The target is a putative DNA binding protein.

Target sequence: MKYSRQEVARRIREARIARRMSQKALGDLVDMNSTAICRTETGQRTVTLEQAAAIAEVLGIDFGQLLGHSTDEILTPAGELRIMADRLLVIADVLDAATRTDTEESQP

Starting nanobody, numbered sequentially along the chain: QVQLVESGGGLVRTGGSLRLSCAASGSISKINMVKWYRQAPGLQREWIATILSNGKTGYASSVEGRFTGSRENEETVYLYLNNLEPEDTAVYYCEVSLGGFKNRYWGQGTQVTVSS

A model of the two together, with the target as the first chain:
Amino acid sequence: MKYSRQEVARRIREARIARRMSQKALGDLVDMNSTAICRTETGQRTVTLEQAAAIAEVLGIDFGQLLGHSTDEILTPAGELRIMADRLLVIADVLDAATRTDTEESQP
Amino acid sequence: QVQLVESGGGLVRTGGSLRLSCAASGSISKINMVKWYRQAPGLQREWIATILSNGKTGYASSVEGRFTGSRENEETVYLYLNNLEPEDTAVYYCEVSLGGFKNRYWGQGTQVTVSS
């Protein structure tokens, strides 16, 4: 299973809704404002590994499962390596977002 | 074996206050997270509050400003219910996480009844 920001965003939103927790309440618990939670849940904002772990803990979902790994996969050496690889992809996604500019450069 | 007991419910008039407690007994472990829920007759269970070991709290909008969670010690968490209204009538439950991968426990609930 490969890391996907959009799939993580979907899993967070679904888990929060299943628990009937508002975006504000989740944000208060993980030190993110409700706008940041909203953008996280639509895939418009990256999350750090620390943020993702805190969200998983509050929502009561396994961190590996949040990243898209099955229970059986998590318990194998190869699965552990795939989870580590996905952690690196989360970090890369954050770094790419940090260097991205929203400057308009299009020309007719 | 961990036993979880909610207590502090009762009958109170509108505008009154109660203090609910959620206490773990048995093998000693640090409470990592407490989640409070309530269930009124005929309705689904509703999340109302979360208290983390670091002191952070989160509340449902229906109770924000009126309910306050606090940690008494490593084994006990309180939920203060203030300015109670009849719609707060429900059985209140706590779910505790003791840390680790999946150490979660539920109690049997404590009845809160708010009269007009």

All structures and outcomes here are computed predictions, with no laboratory measurement behind them.

## Variant 1: N32Y+K56R

Binder N32, in CDR1, hydrogen-bonds to target E57, while K56, in CDR2, forms a salt bridge with target D31. N32Y+K56R is likely an improvement, and becomes the parent. Y32 finds no lasting partner, but R56 keeps the bridge, rests against target L29 and hydrogen-bonds to the D28 backbone. Arginine's additional hydrogen-bond donors may help, although neither mutation is isolated.

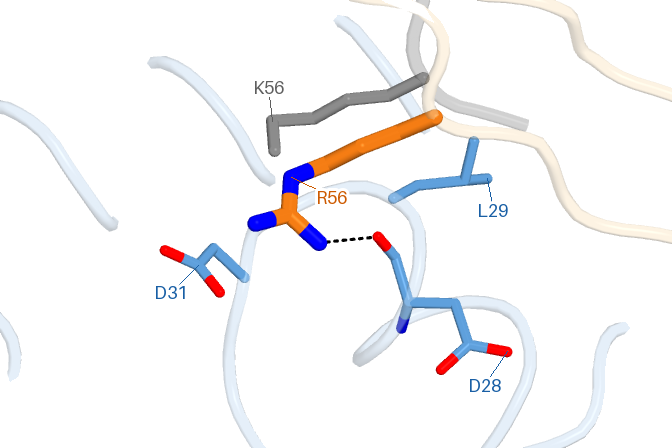
K56R beside target D28, L29 and D31, with the old side chain gray, the new one orange and target residues blue. Here and below, any dashes link polar atoms that lie close in one sampled model; only those that persist from model to model count as bonds in the text.

## Variant 2: T50I

Binder T50, in CDR2, lies against target L29. T50I leaves the predicted hold on the target looser than the parent's, and is discarded. Isoleucine also reaches target V58, but binder F101 loses contact with target I61. The extra bulk may shift how the binder sits.

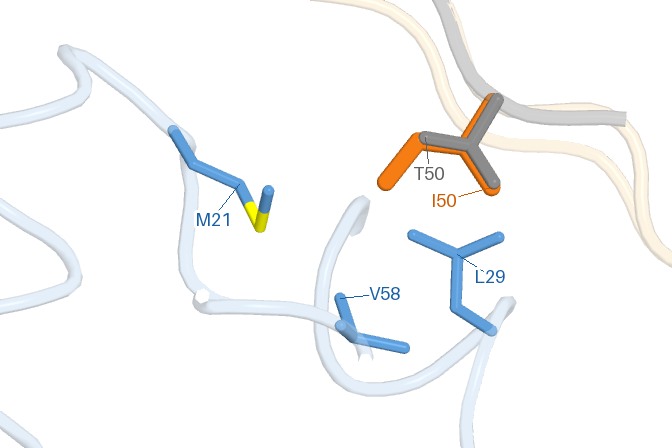
T50I near target M21, L29 and V58, with the parent superposed on the new pose.

## Variant 3: G100N

The backbone of binder G100, in CDR3, hydrogen-bonds to target E57. After G100N, predicted binding is about unchanged, and the parent stays. Asparagine only grazes E57, while binder F101 trades target I61 and D62 for E57. These changes may roughly cancel.

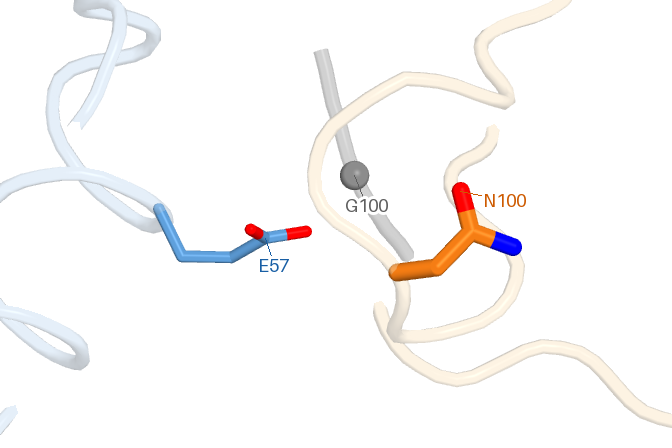
G100N beside target E57.

## Variant 4: L52F

Binder L52, in CDR2, makes a hydrophobic contact with target L29. L52F is likely a major setback, and is rejected. The modelled complex has no reliable arrangement, suggesting that a rigid ring does not fit where leucine does.

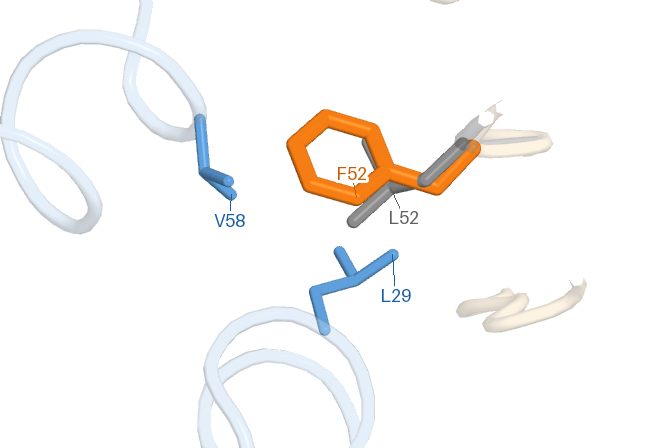
L52F near target L29 and V58, superposed on the parent's pose.

## Variant 5: G99D

Binder G99, in CDR3, only brushes target E57. G99D leaves the predicted hold much as it was, and is not retained. Aspartate makes no persistent contact, which may explain why its charge is tolerated near an acidic residue.

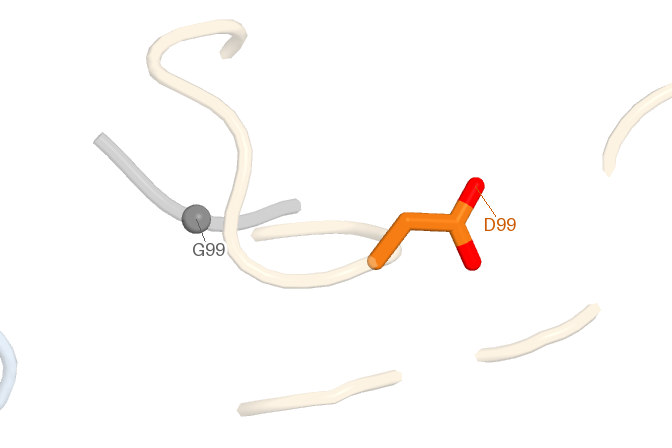
G99D, with the parent superposed on the new pose and no target residue close enough to draw.

## Variant 6: F101I

Binder F101, in CDR3, lies across target G60, I61 and D62. Computed binding after F101I is essentially the same, so the parent stands. Isoleucine keeps only D62, implying that the ring's other contacts contribute little in this parent.

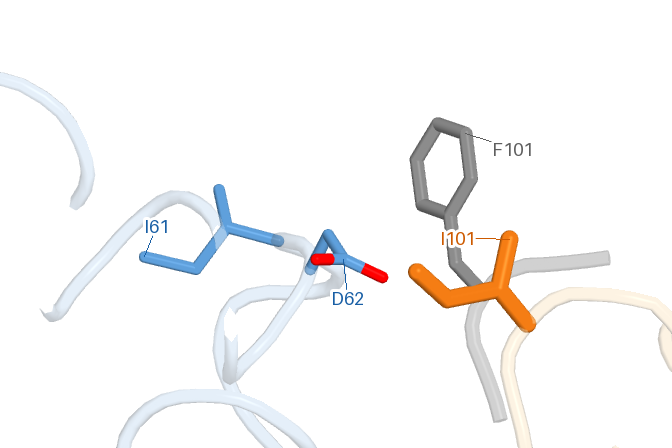
F101I beside target I61 and D62, with the parent superposed on the new pose.

## Variant 7: T50M+R56H

Binder T50 touches target L29, and R56 engages target D28, L29 and D31. T50M+R56H is likely a severe setback, and is dropped. No dependable pose emerges. Methionine may crowd L29, and the shorter, mostly neutral histidine is poorly suited to a salt bridge, but their effects cannot be separated.

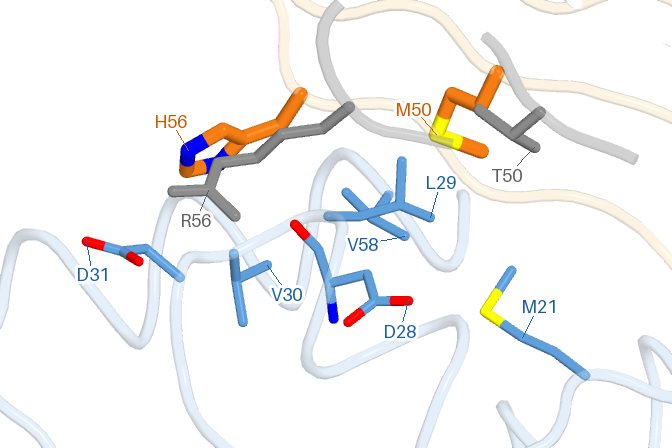
T50M+R56H among target M21, D28, L29, D31 and V58.

## Variant 8: L52I

Binder L52 rests on target L29. L52I tightens the predicted hold, and this variant becomes the parent. Isoleucine touches the same residue, so the contacts do not explain the gain. Branching nearer the backbone may give a better fit at equal size.

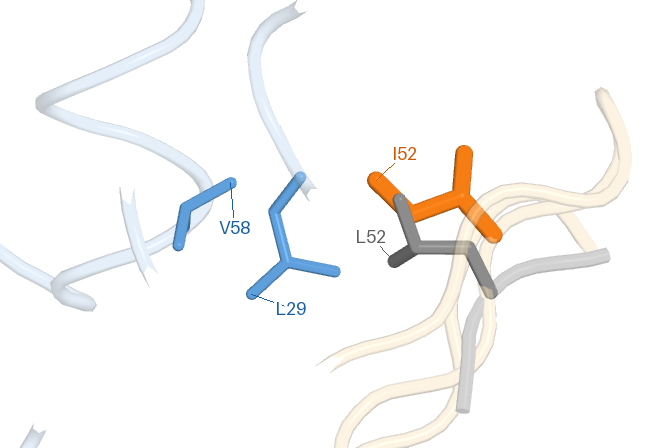
L52I beside target L29 and V58.

## Variant 9: G100V+K102R

In this parent's CDR3, G100 skims target E57 and K102 has no regular partner. Predicted binding after G100V+K102R is improved, and both mutations are carried forward. V100 packs against E57, whereas R102 remains unengaged and binder Y32 loses a contact with E57. Binder F101 gains contacts with target A53 and F63, and a hydrogen bond from its backbone to E57. Replacing flexible glycine may settle the loop, though R102 could also contribute.

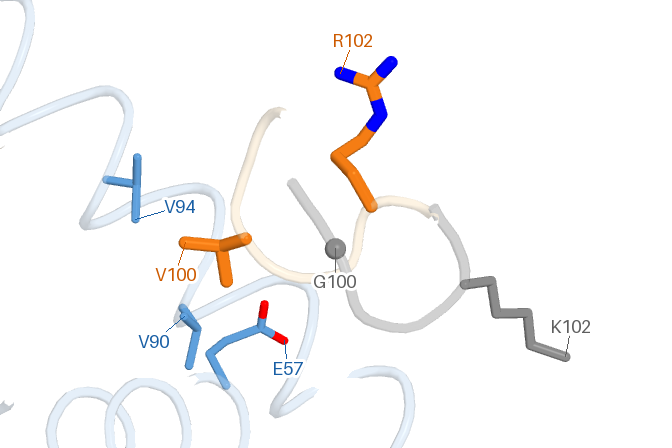
G100V+K102R with target E57, V90 and V94.

## Variant 10: F101Y+R104M

Binder F101 now sits among target A53, F63, R87, V90 and I91, and R104, also in CDR3, forms a salt bridge with target E57. F101Y+R104M is likely a setback, and is not kept. Neither new residue holds a stable contact, although binder V100 reaches target I91. The lost charge, a hydroxyl in a largely nonpolar site, or both may be responsible.

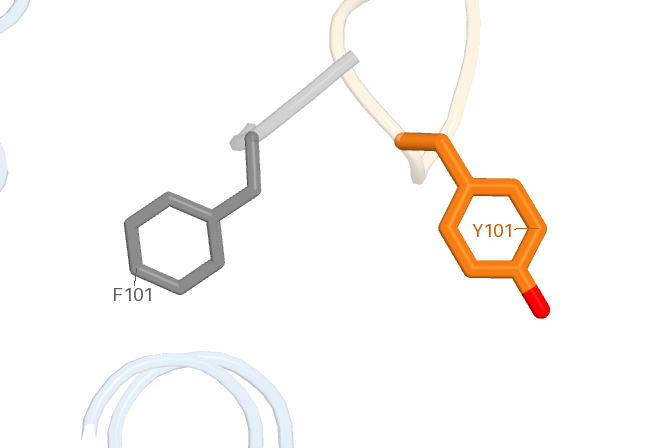
F101Y, with the parent superposed on the new pose and no target residue within drawing range.

## Variant 11: K35R+F101Y

Binder K35, in CDR1, hydrogen-bonds to the backbone of target E57 and V58 and lies against V58, while F101 occupies its hydrophobic patch. K35R+F101Y leaves the predicted hold far looser, and the parent remains. R35 preserves the hydrogen bonds but not the packing. Y101 retains only target V90 and I91 and loses its backbone bond to E57. Tyrosine again appears ill suited, though arginine may share the cost.

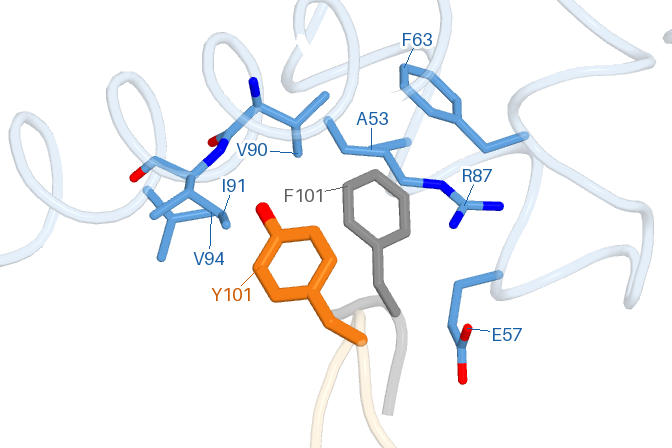
F101Y near target A53, E57, F63, R87, V90 and I91.

## Variant 12: T50L+R104H

Binder T50 contacts target L29, and R104 pairs with target E57. Computed binding after T50L+R104H is sharply reduced, so both mutations are discarded. L50 extends to target V58, and H104 scarcely reaches E57. Binder W47 gains target R19, but K35 loses its bond to the V58 backbone. Added bulk at position 50 may displace the binder, compounding the loss of the salt bridge.

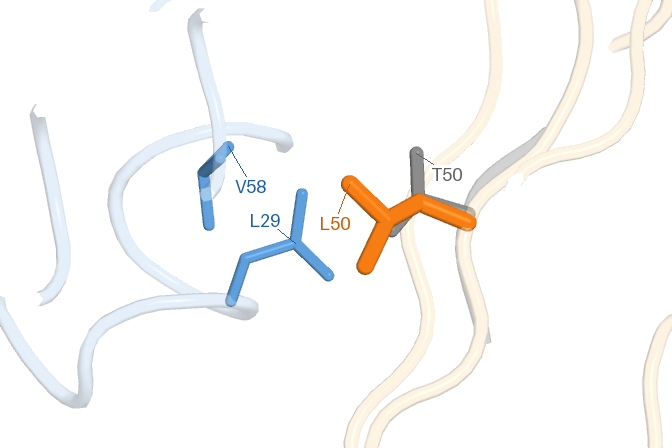
T50L beside target L29 and V58.

## Variant 13: I52Y+G58S

In CDR2, binder I52 lies on target L29, and binder G58 lightly touches target A25 and L29. I52Y+G58S is likely a large setback, and is rejected. The binder's placement becomes uncertain, as with L52F. A ring at position 52 could account for this, leaving the effect of serine unknown.

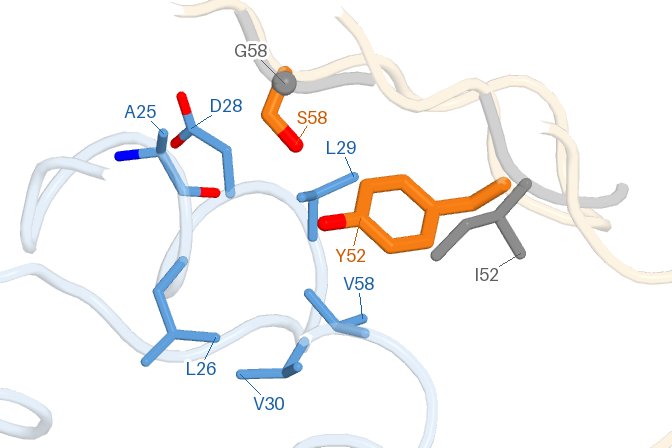
I52Y+G58S near target A25, D28, L29 and V58, superposed on the parent's pose.

## Variant 14: M33K+S97N

Binder M33, in CDR1, covers target E57 and V58, while S97, in CDR3, has only marginal contact with E57. M33K+S97N greatly loosens the predicted hold, and is not adopted. No convincing pose is found. Lysine could in principle pair with E57, but burying its charge against V58 may be costly, and asparagine may also interfere.

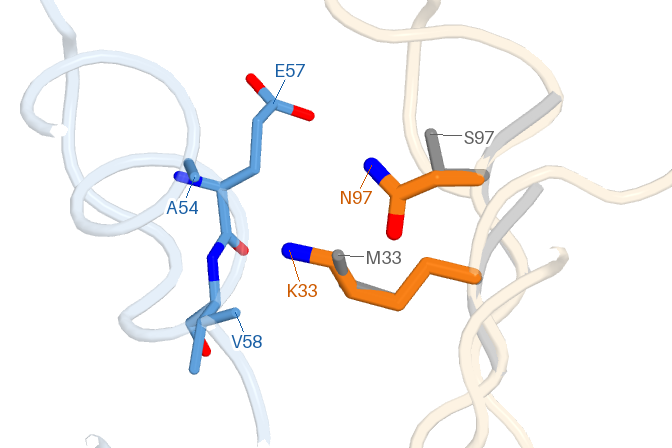
M33K+S97N near target A54, E57 and V58, superposed on the parent's pose.

## Variant 15: M33Y+T50M

Binder M33 rests on target E57 and V58, and T50 on target L29. Predicted binding after M33Y+T50M is much reduced, and the parent is retained. Y33 hydrogen-bonds to E57 but leaves V58, which M50 now touches. Binder E46 gains a salt bridge with target R20, while F101 loses its backbone bond to E57. The larger side chains may push the binder into a poorer position despite the new contacts.

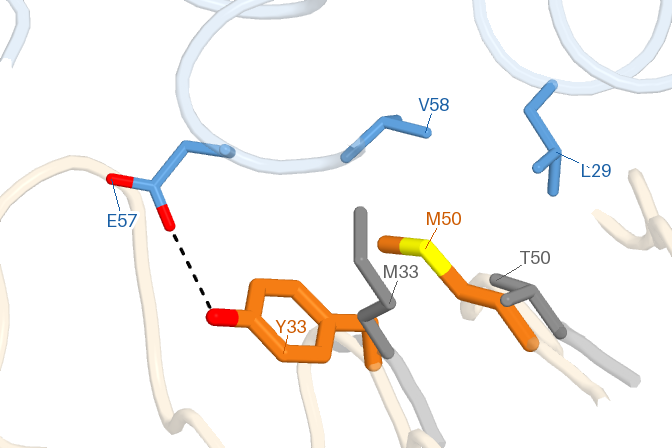
M33Y+T50M beside target L29, E57 and V58.

## Variant 16: Y32N+R56K

Binder Y32 grazes target E57, and R56 contacts target D28, L29 and D31. Y32N+R56K, which restores the starting residues, is likely a setback and is dropped. Binder N32 and S97 both hydrogen-bond to E57, but the F101 backbone no longer does. K56 keeps L29 and D31 while losing the bond to D28. This agrees with variant 1, again without separating the two positions.

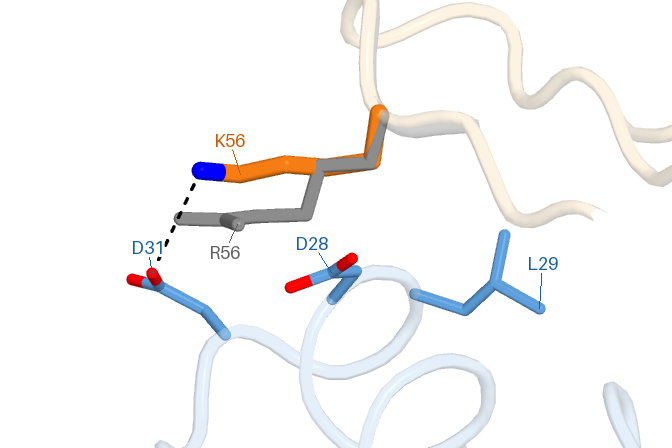
R56K beside target D28, L29 and D31.

## Variant 17: K35W+R56K

Binder K35 bonds to the backbone of target E57 and V58, and R56 to that of target D28. K35W+R56K leaves the predicted hold much looser, and is set aside. W35 keeps its contacts with V58, but the E57 and D28 bonds disappear. A new hydrogen bond from binder Y37 to target R19 apparently cannot compensate. Tryptophan's single side-chain donor may be a poor substitute for lysine's ammonium group.

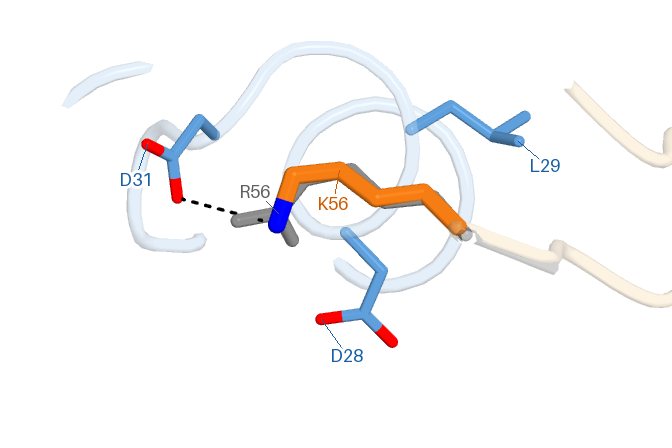
R56K near target D28, L29 and D31.

## Variant 18: K35W+G58V

Binder K35 engages target E57 and V58, while binder G58 lies at the edge of contact with target A25 and L29. Computed binding after K35W+G58V falls steeply, and the parent stands. The pose is too uncertain to interpret. Tryptophan is again suspect, and valine may need room that glycine does not.

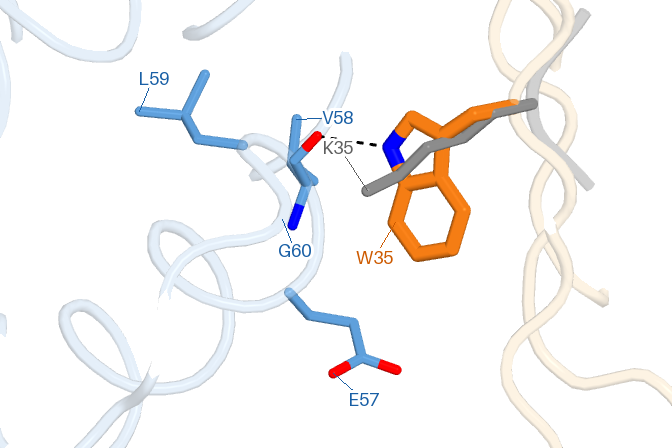
K35W near target E57, V58, L59 and G60.

## Variant 19: T50F+R104Y

Binder T50 sits against target L29, and R104 forms its salt bridge with target E57. T50F+R104Y is likely a major setback, and is discarded. No trustworthy pose results. Crowding at position 50 and loss of charge at position 104 are both plausible causes, consistent with earlier variants.

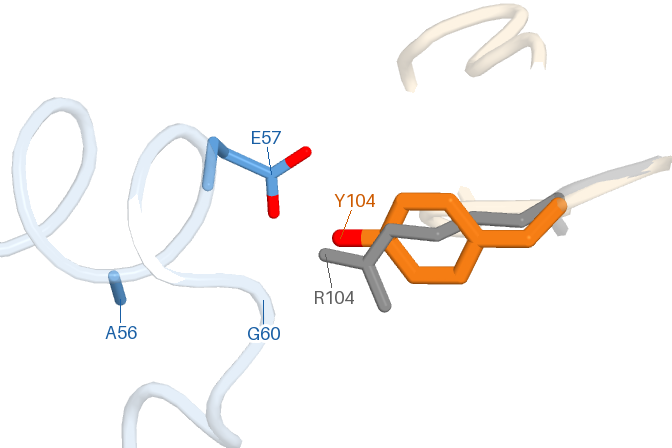
R104Y near target A56, E57 and G60, superposed on the parent's pose.

## The resulting design

The best design is variant 9, which carries N32Y+L52I+K56R+G100V+K102R. It is predicted to bind far better than the starting nanobody, with a confidently modelled interface.

Final sequence: QVQLVESGGGLVRTGGSLRLSCAASGSISKIYMVKWYRQAPGLQREWIATIISNGRTGYASSVEGRFTGSRENEETVYLYLNNLEPEDTAVYYCEVSLGVFRNRYWGQGTQVTVSS

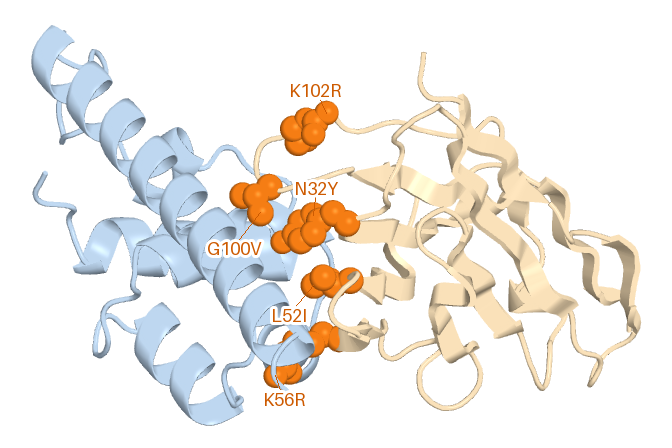
The final complex, with the target pale blue, the binder pale orange and side chains that differ from the start as orange spheres.

Around target L29, the predictions favor compact side chains: threonine at binder position 50 and isoleucine at 52. Arginine at 56 spans the target's D28 backbone, L29 and D31. From the framework, binder W47 rests on target M21 and E64 pairs with target K24, although neither is varied here.

Around target E57 and V58, the favored design supplies a flexible nonpolar methionine at 33, a lysine donating hydrogen bonds to the backbone at 35, valine at 100 and a positively charged arginine at 104. Phenylalanine at 101 fills the largely hydrophobic patch formed by target A53, F63, R87, V90 and I91. Binder Y32 and R102 make little or no contact, and their individual value is unresolved.

The predictions most directly disfavor added bulk at binder position 50 and an aromatic ring at 52. They also argue against tyrosine at 101 and against replacing M33, K35, R56, G58 or R104, though that evidence comes only from paired mutations. Overall, they favor a close fit at L29 and preserved polar contacts with D28, D31, E57 and V58 over larger side chains that merely touch more of the target.